The target is a response regulator transcription factor from Vibrio, possibly a single domain of it.

Target sequence: MDEIAVVLIGYDYINDQLYNHLLSAMTLNLNLVIYNVPLDLCTEEIAPWVCLKGILYEDAPVEHLIRCVESVANGNLWLPRELMASMLNQLKPYALSSQHGLEELTKREKQILDRLVCGRSNLQIANELFVAESTVKTHIYKLYKKINVNCRREAIRFVRQHGDVEVQL

Starting minibinder: MDEFEPVESASGDEELSEILRLIFERISDKPNPIIAMLRDKGYQIYKKEGASAERAEELAEFARELYELKKEAQ

The predicted pose of the binder on its target:
């Protein structure tokens, strides 16, 4: 017996500021459905919403809303095929890049990378991790090679690009 | 027995309540559904009797946060 949690959100509720909050729905295992979607909305505007289980356009009758919830509650998706294709195409680079360097980092390298992003100096990192500064430099060199960057600024940019999707999940 | 009960709402909307009732009638054979519905004027959360109060509170917190963010954006 599993609890079924479905959240129906009217499209007029949505704006850019709320989009990032909706991503938390993945961590709560919520079944997210957006309804009253404008008929002229481009799929590119919705495709980043990878947490969606369903959408209903503004002309959908109530019967379709009810069927959508039933289908989503059974573990199905209620999405137009064109939208699913757009979502898949936007996810493809991340799926192919799942082999990029973040998954190859050792636990120690991840600890160092996290502190780099927070602005810690090599000496501060060494003190916090109880190692010599030269050891920190060696680890930084290795982690830079693994994520294919050449300097601290590139490493921070790399984490911001990938951490917004993968690291926080 | 009455199997569907409100969990929480803000700025209640009778149209939302009727839609939720119809949804619960359609999925009444499913175990322990919890449904939240959010639109511009507020939100409502309903659960089947016996559904986890802890799970329903998670949905309520999610809905409250979205509602407050929507109000601040206006």
């Amino acid at each position: 017996m599993d609890e079924i949690a479905v959240v129906l959100i009217g499209y007029d509720y949505i704006n850019d500021q709320l989009y990032n909050h909706l991503l938390s729905a993945m961590t709560l295992n919520l079944n997210l459905v957006i309804y009253n979607v404008p008929l002229d909305l481009c799929t590119e505007e919705i495709a980043p919403w990878v947490c969606l289980k369903g959408i209903l356009y503004e002309d959908a009758p109530v019967e379709h809303l009810i069927r959508c919830v039933e289908s989503v509650a059974n573990g199905n998706l209620w999405l137009p095929r064109e939208l699913m294709a757009s979502m898949l195409n936007q996810l493809k680079p991340y799926a192919l890049s799942s082999q990029h360097g973040l998954e190859e980092l050792t636990k120690r390298e991840k600890q160092i990378l996290d502190r780099l992003v927070c602005g810690r100096s090599n000496l501060q990192i060494a003190n916090e991790l109880f190692v010599a500064e030269s050891t920190v430099k060696t680890h930084i060199y290795k982690l830079y090679k693994k994520i294919n960057v050449n300097c601290r600024r590139e490493a921070i940019r790399f984490v911001r690009q990938h951490g917004d999707v993968e690291v926080q999940l | 027995m009455d199997e569907f009960e409100p969990v929480e709402s803000a700025s209640g909307d009778e149209e939302l309540s009727e839609i939720l009732r119809l949804i619960f009638e359609r999925i009444s054979d499913k175990p322990n559904p919890i449904i939240a519905m959010l639109r511009d004027k507020g939100y409502q959360i309903y659960k089947k009797e016996g559904a986890s109060a802890e799970r329903a509170e998670e949905l309520a917190e999610f809905a409250r946060e979205l509602y407050e963010l929507k109000k601040e954006a206006q």

All structures and outcomes here come from comparing computed predictions, and none has been measured.

Problem: Arg55, in the binder's second helix, hydrogen-bonds to the backbone of target Leu28 and Asn29. What does R55N do?

Solution: The variant ranks far lower than the starting design and cannot be placed reliably on the target. Asparagine is probably too short to reach those backbone groups.

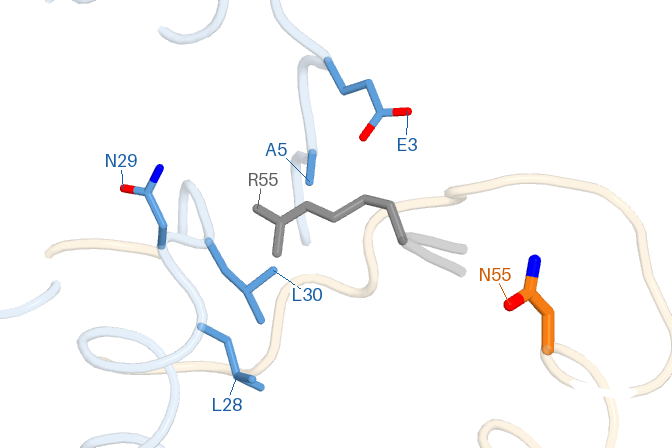
R55N is shown near target Leu28 and Asn29, with the old side chain gray, the new one orange and target residues blue. These views use one predicted model apiece and draw its polar contacts as dashes; the text counts only contacts that most of the models share.

Problem: Ile35, in the binder's second strand, only grazes target Val6, Leu8 and Val69. How does I35G fare?

Solution: Predicted affinity decreases sharply, and no convincing complex emerges. Glycine may make the strand too flexible to pair with the target.

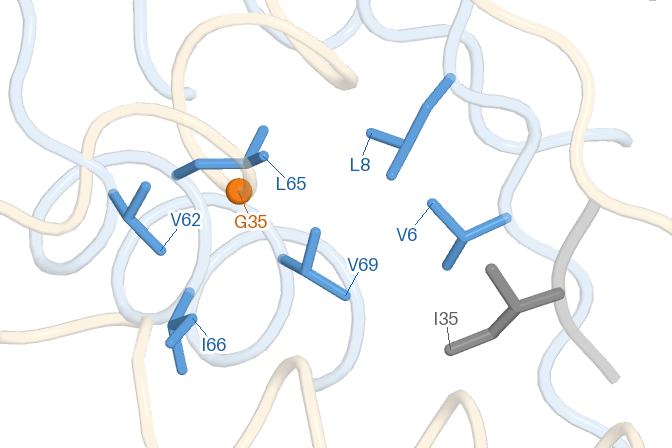
I35G is shown with target Val6, Leu8 and Val69.

Problem: Binder Ala36 forms backbone hydrogen bonds with target Val6 and Leu8 and rests against Val7. What follows from A36P?

Solution: It ranks far worse, with no dependable binding position. Proline lacks an amide hydrogen and restricts the backbone, which likely breaks the strand pairing.

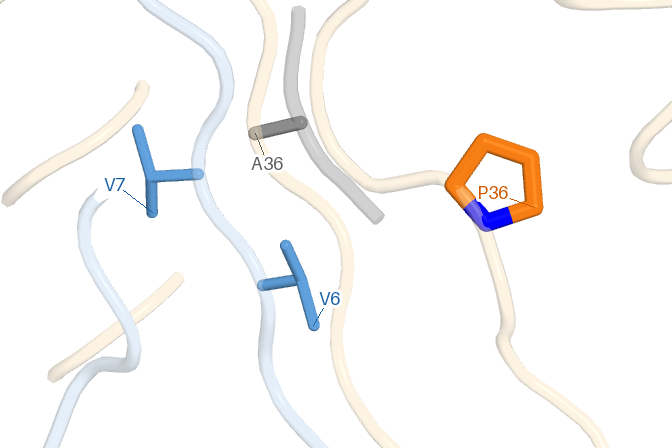
A36P appears beside target Val6 and Val7.

Problem: Pro33, early in the same binder strand, lightly brushes target Ile4. How does P33Y compare?

Solution: It ranks higher and becomes the current lead. Tyr33 hydrogen-bonds to target Glu3, packs against Glu3 and Ala5, and pairs its backbone with Ile4 and Val6. The strand pairing shifts by one residue, so binder positions 33, 35 and 37 now carry it. Gaining an amide hydrogen plausibly allows this.

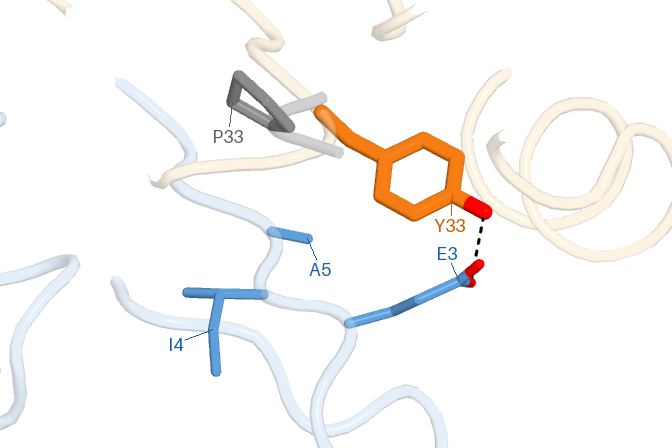
P33Y is drawn with target Glu3, Ile4 and Ala5.

Problem: Binder Ile35 now pairs with target Val6 and Leu8 and touches Val7, while binder Glu58, in the second helix, meets target Leu28. What happens with I35W and E58I?

Solution: Together they are predicted to weaken binding greatly. Trp35 touches target Val6 and Val69 but loses the backbone pairing, and Ile58 still meets Leu28. The bulky indole may displace the strand, though neither mutation is tested alone.

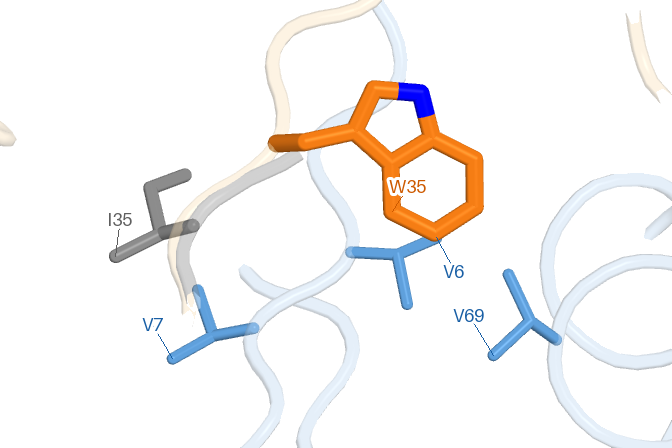
I35W is shown among target Val6, Val7 and Val69.

Problem: Tyr67, in the binder's second helix, makes only glancing contact with target Tyr13. What does Y67W do?

Solution: The ranking is about the same, so the current lead stays. Trp67 packs against Tyr13, but that added contact appears to matter little.

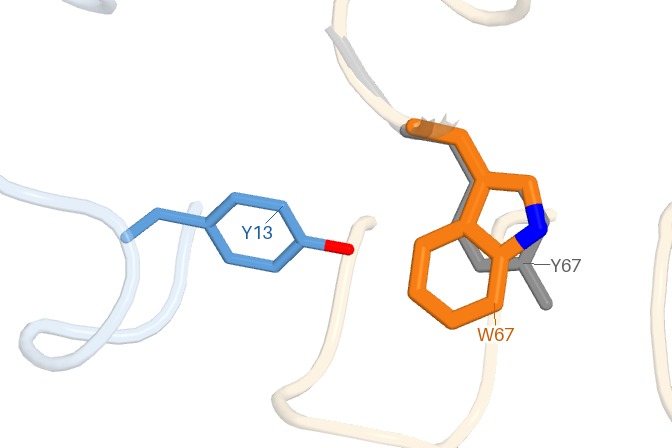
Y67W appears next to target Tyr13.

Problem: Binder Lys70 hydrogen-bonds to the backbone of target Asp12 and lies against Tyr13. How does the charge reversal K70E fare?

Solution: Predicted affinity is essentially unchanged, and Lys70 is retained. Glu70 loses the hydrogen bond but still touches Tyr13, suggesting that neither the bond nor the positive charge is essential.

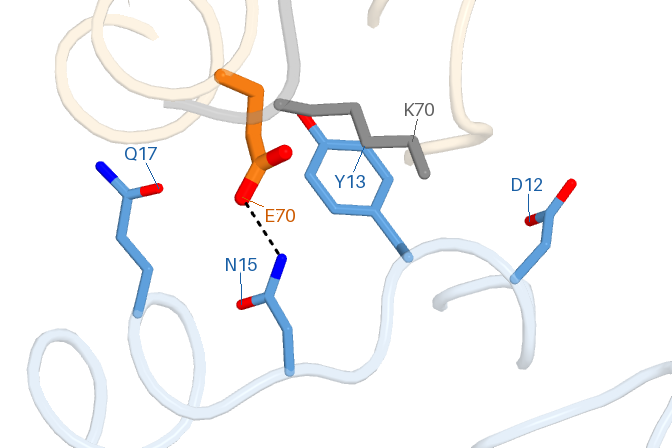
K70E is drawn near target Asp12 and Tyr13.

Problem: Binder Met37 pairs with the backbone of target Leu8 and Gly10 and contacts Tyr13. What comes of M37I?

Solution: The variant is a poorer predicted binder. Ile37 keeps those contacts and adds target Ile9, but binder loop residues Lys30 and Pro31 lose contacts. The local packing does not explain the decline.

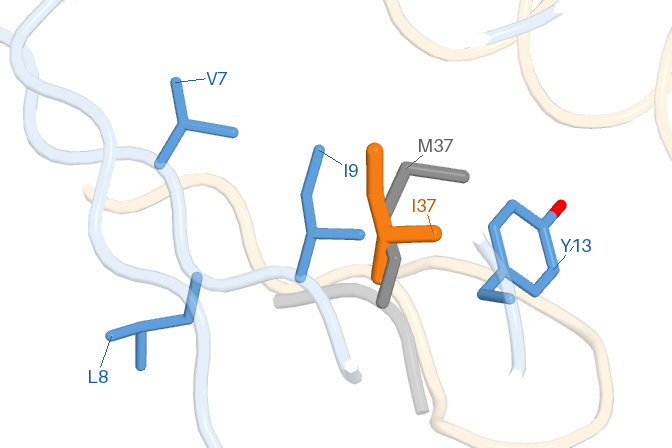
M37I is shown with target Leu8, Ile9 and Tyr13.

Problem: In the binder's second helix, Leu59 touches target Ala5 and Leu69 touches target His21. What do L59K and L69Y do together?

Solution: The pair ranks far lower, and its placement on the target is uncertain. Burying lysine's charge or crowding His21 with tyrosine could each be responsible.

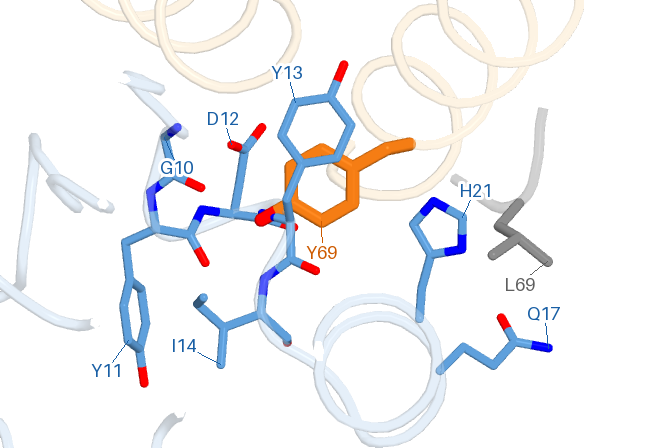
L69Y appears with target Tyr13, Gln17 and His21.

Problem: Binder Ile35 still pairs with target Val6 and Leu8 and rests on Val7. How does I35V compare?

Solution: Predicted affinity increases, and the current lead now carries P33Y and I35V. Val35 only skims target Val6, Leu8 and Val69, while binder Ile34 pairs with target Ile4 and Val6, as it did originally. Binder Ser28, Lys30 and Asn32 gain hydrogen bonds. Valine may fit this alignment by being compact while still, unlike glycine, favoring a strand.

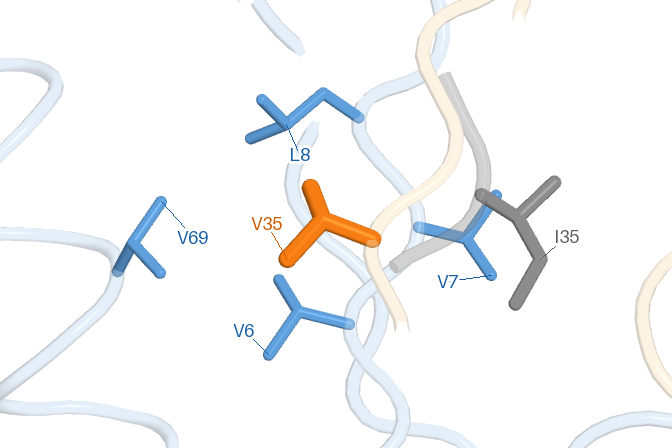
I35V is drawn among target Val6, Leu8 and Val69.

Problem: Besides its strand pairing, binder Ile34 touches target Glu3, and binder Leu66 nestles among target Ile9, Tyr13, Leu18 and His21. What follows from I34R with L66I?

Solution: The variant ranks worse. Arg34 gains a salt bridge to target Glu3, but Ile66 loses Ile9 and His21, and binder Arg55 loses its bonds to the target backbone. These losses probably outweigh the bridge, though the mutations' effects cannot be separated.

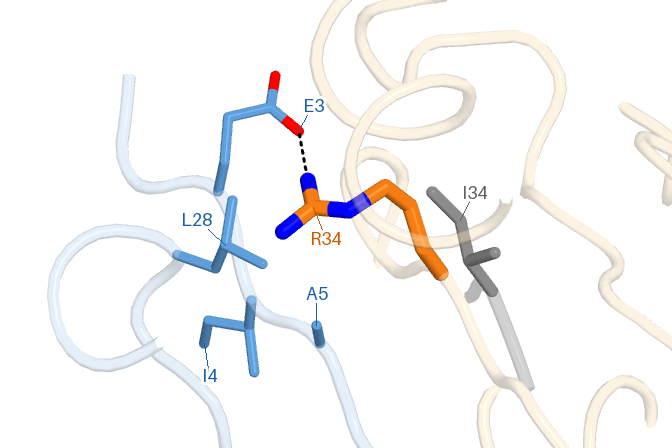
I34R is shown beside target Glu3, Ile4 and Ala5.

Problem: Binder Tyr33 now touches target Ile4 and Ala73, while binder Phe62 sits among target Val7, His21, Ala25, Leu28, Leu30 and Leu32. How do Y33R and F62T fare?

Solution: This is a far poorer predicted binder. Arg33 finds no lasting partner, and Thr62 reaches only target Leu28. Emptying the hydrophobic pocket is a likely cause, although Arg33 may contribute.

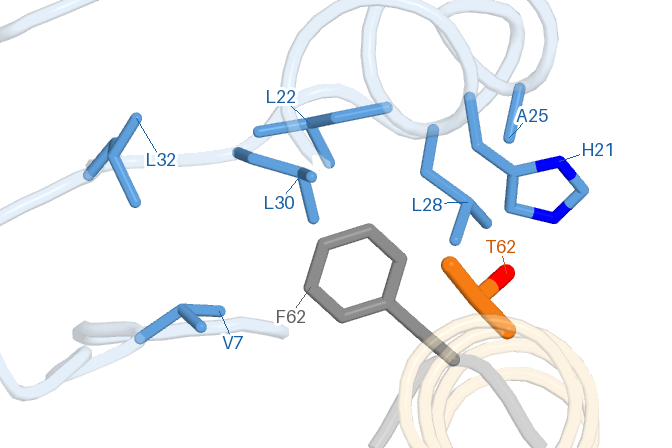
F62T appears among target Val7, Ala25, Leu28 and Leu30.

Problem: Binder Leu69 leans on target His21. What does L69I do?

Solution: It is predicted to weaken binding. Ile69 contacts target Gln17 instead, and binder Ser28, Lys30 and Asn32 lose hydrogen bonds. Branching close to the backbone may suit this helical site less well.

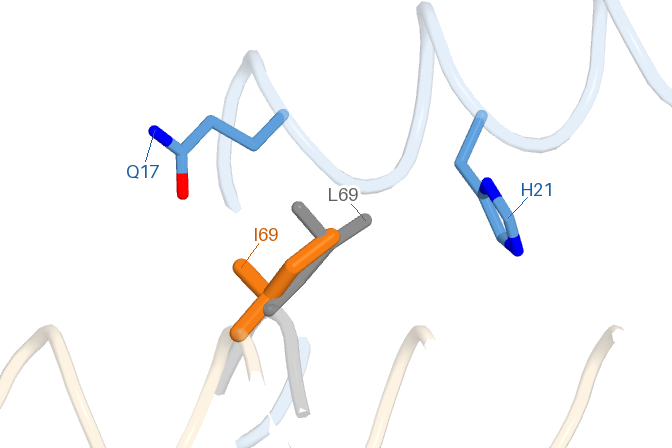
L69I is drawn with target Gln17 and His21.

Problem: Binder Lys70 still bonds to the backbone of target Asp12 and touches Tyr13. What happens with K70Y?

Solution: It ranks about level with the current lead and is not kept. Tyr70 packs against both target residues without the hydrogen bond. Elsewhere, binder Pro31 gains contacts while nearby residues lose hydrogen bonds, perhaps an even trade.

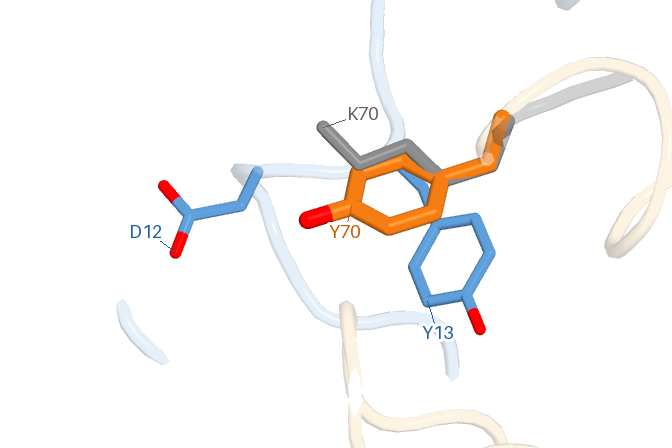
K70Y is shown near target Asp12 and Tyr13.

Problem: Binder Tyr33 contacts target Ile4 and Ala73, and binder Lys70 contacts target Asp12 and Tyr13. What comes of combining Y33V with K70Y?

Solution: The variant ranks better and becomes the current lead. Val33 just brushes target Ile4, Tyr70 lies against Asp12 and Tyr13, and the binder's first helix gains packing against target Ile66 and Val69. Since K70Y alone changes little, the gain likely comes from Y33V or the combination. A smaller residue at 33 may let that helix settle closer.

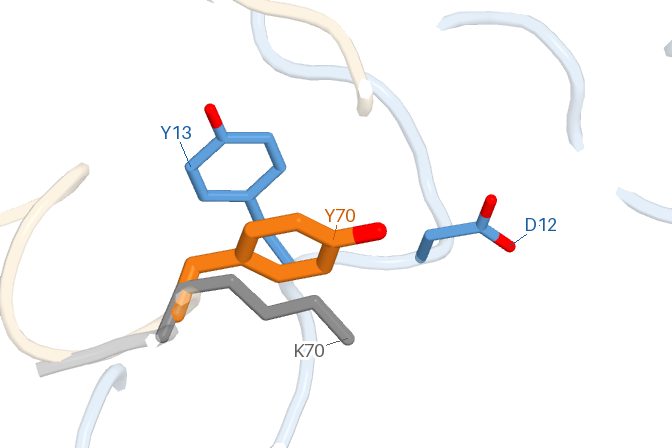
K70Y, here paired with Y33V, appears beside target Asp12 and Tyr13.

Problem: The backbone of binder Arg39 hydrogen-bonds to target Tyr13, while Ile45, in the binder's third strand, has no persistent target contact. How do R39E and I45V compare?

Solution: Predicted affinity holds about steady, and neither mutation is carried forward. Glu39 keeps the bond and Val45 stays off the interface, so these side chains probably contribute little.

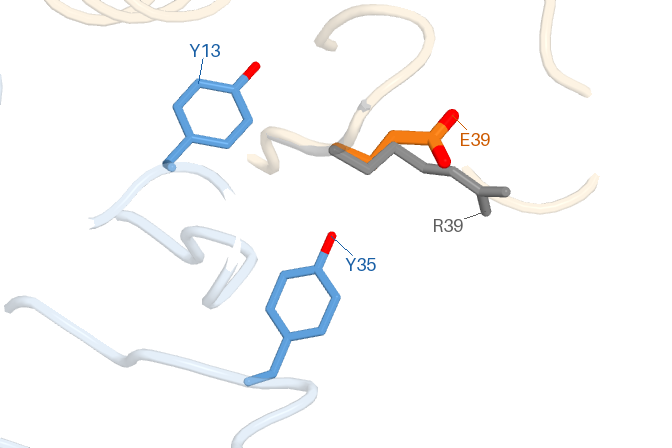
R39E is drawn with target Tyr13 and Tyr35.

Problem: Binder loop residue Asn32 touches target Asp2 and Glu3 and pairs with Ile4, while binder Leu66 contacts target Ile9, Tyr13, Leu18 and His21. What do N32S and L66V do?

Solution: The variant ranks lower. Ser32 loses target Asp2, and Val66 loses Ile9 and His21, just as isoleucine did. This suggests that leucine's reach matters, although neither change at 66 is made alone.

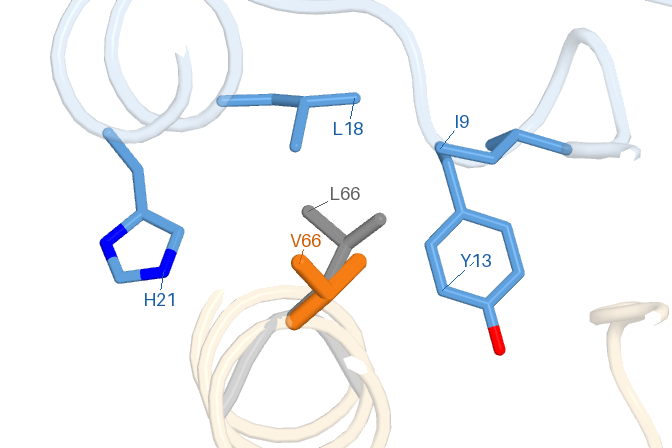
L66V is shown among target Ile9, Tyr13, Leu18 and His21.

Problem: Binder Leu38 pairs with target Leu8 and Gly10, packs against Tyr13 and bonds through its backbone to Tyr35. How does L38T fare?

Solution: Predicted affinity decreases steeply. Thr38 loses those hydrogen bonds and hardly reaches target Tyr13 and Tyr35. Leucine's larger nonpolar side chain probably holds this end of the strand in place.

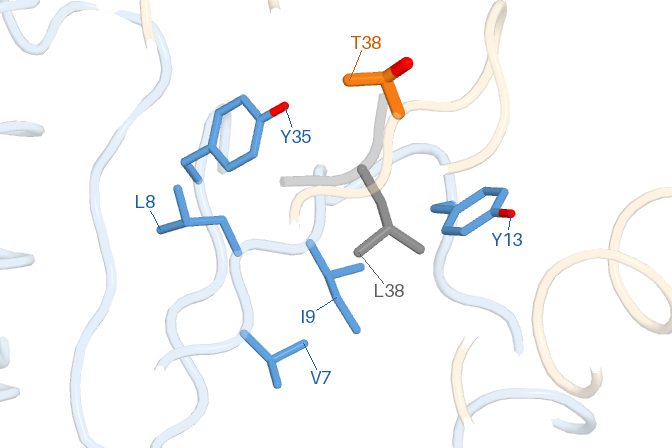
L38T appears with target Leu8, Tyr13 and Tyr35.

The best design overall carries P33V, I35V and K70Y and ranks far higher than the start, with a confidently predicted interface.

Final sequence: MDEFEPVESASGDEELSEILRLIFERISDKPNVIVAMLRDKGYQIYKKEGASAERAEELAEFARELYELYKEAQ

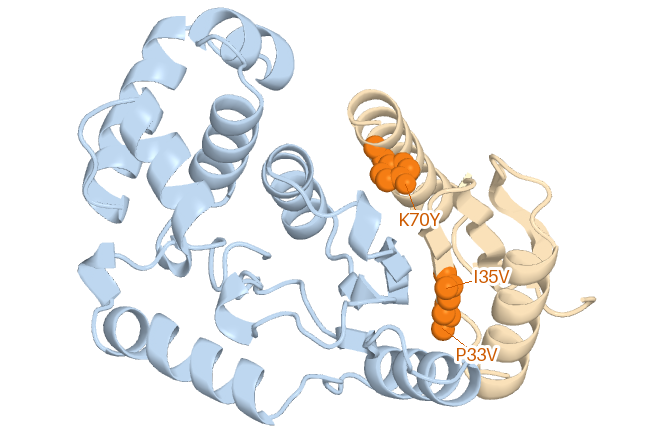
The final complex shows the target in pale blue and the binder in pale orange, with side chains that differ from the start as orange spheres.

The predictions favor a binder that extends the target's sheet, with binder Asn32, Ile34, Ala36 and Leu38 pairing along target Ile4, Val6, Leu8 and Gly10. They prefer compact valines at binder positions 33 and 35, and leucine at 38. In the binder's second helix, they favor long Arg55 reaching the backbone of target Leu28 and Asn29, aromatic Phe62 filling the hydrophobic pocket, and leucines at 59, 66 and 69. The first helix adds nonpolar packing around target Ile66 and salt bridges from binder Arg26 to target Glu63 and Glu70.

Binder positions 39, 45, 67 and 70 tolerate the changes tried. The predictions disfavor glycine at 35, proline at 36, threonine at 38, asparagine at 55 and isoleucine at 37 or 69. Less certainly, because the evidence comes from paired mutations, they also disfavor bulk at 35, charge at 59 and short or beta-branched side chains at 62 and 66.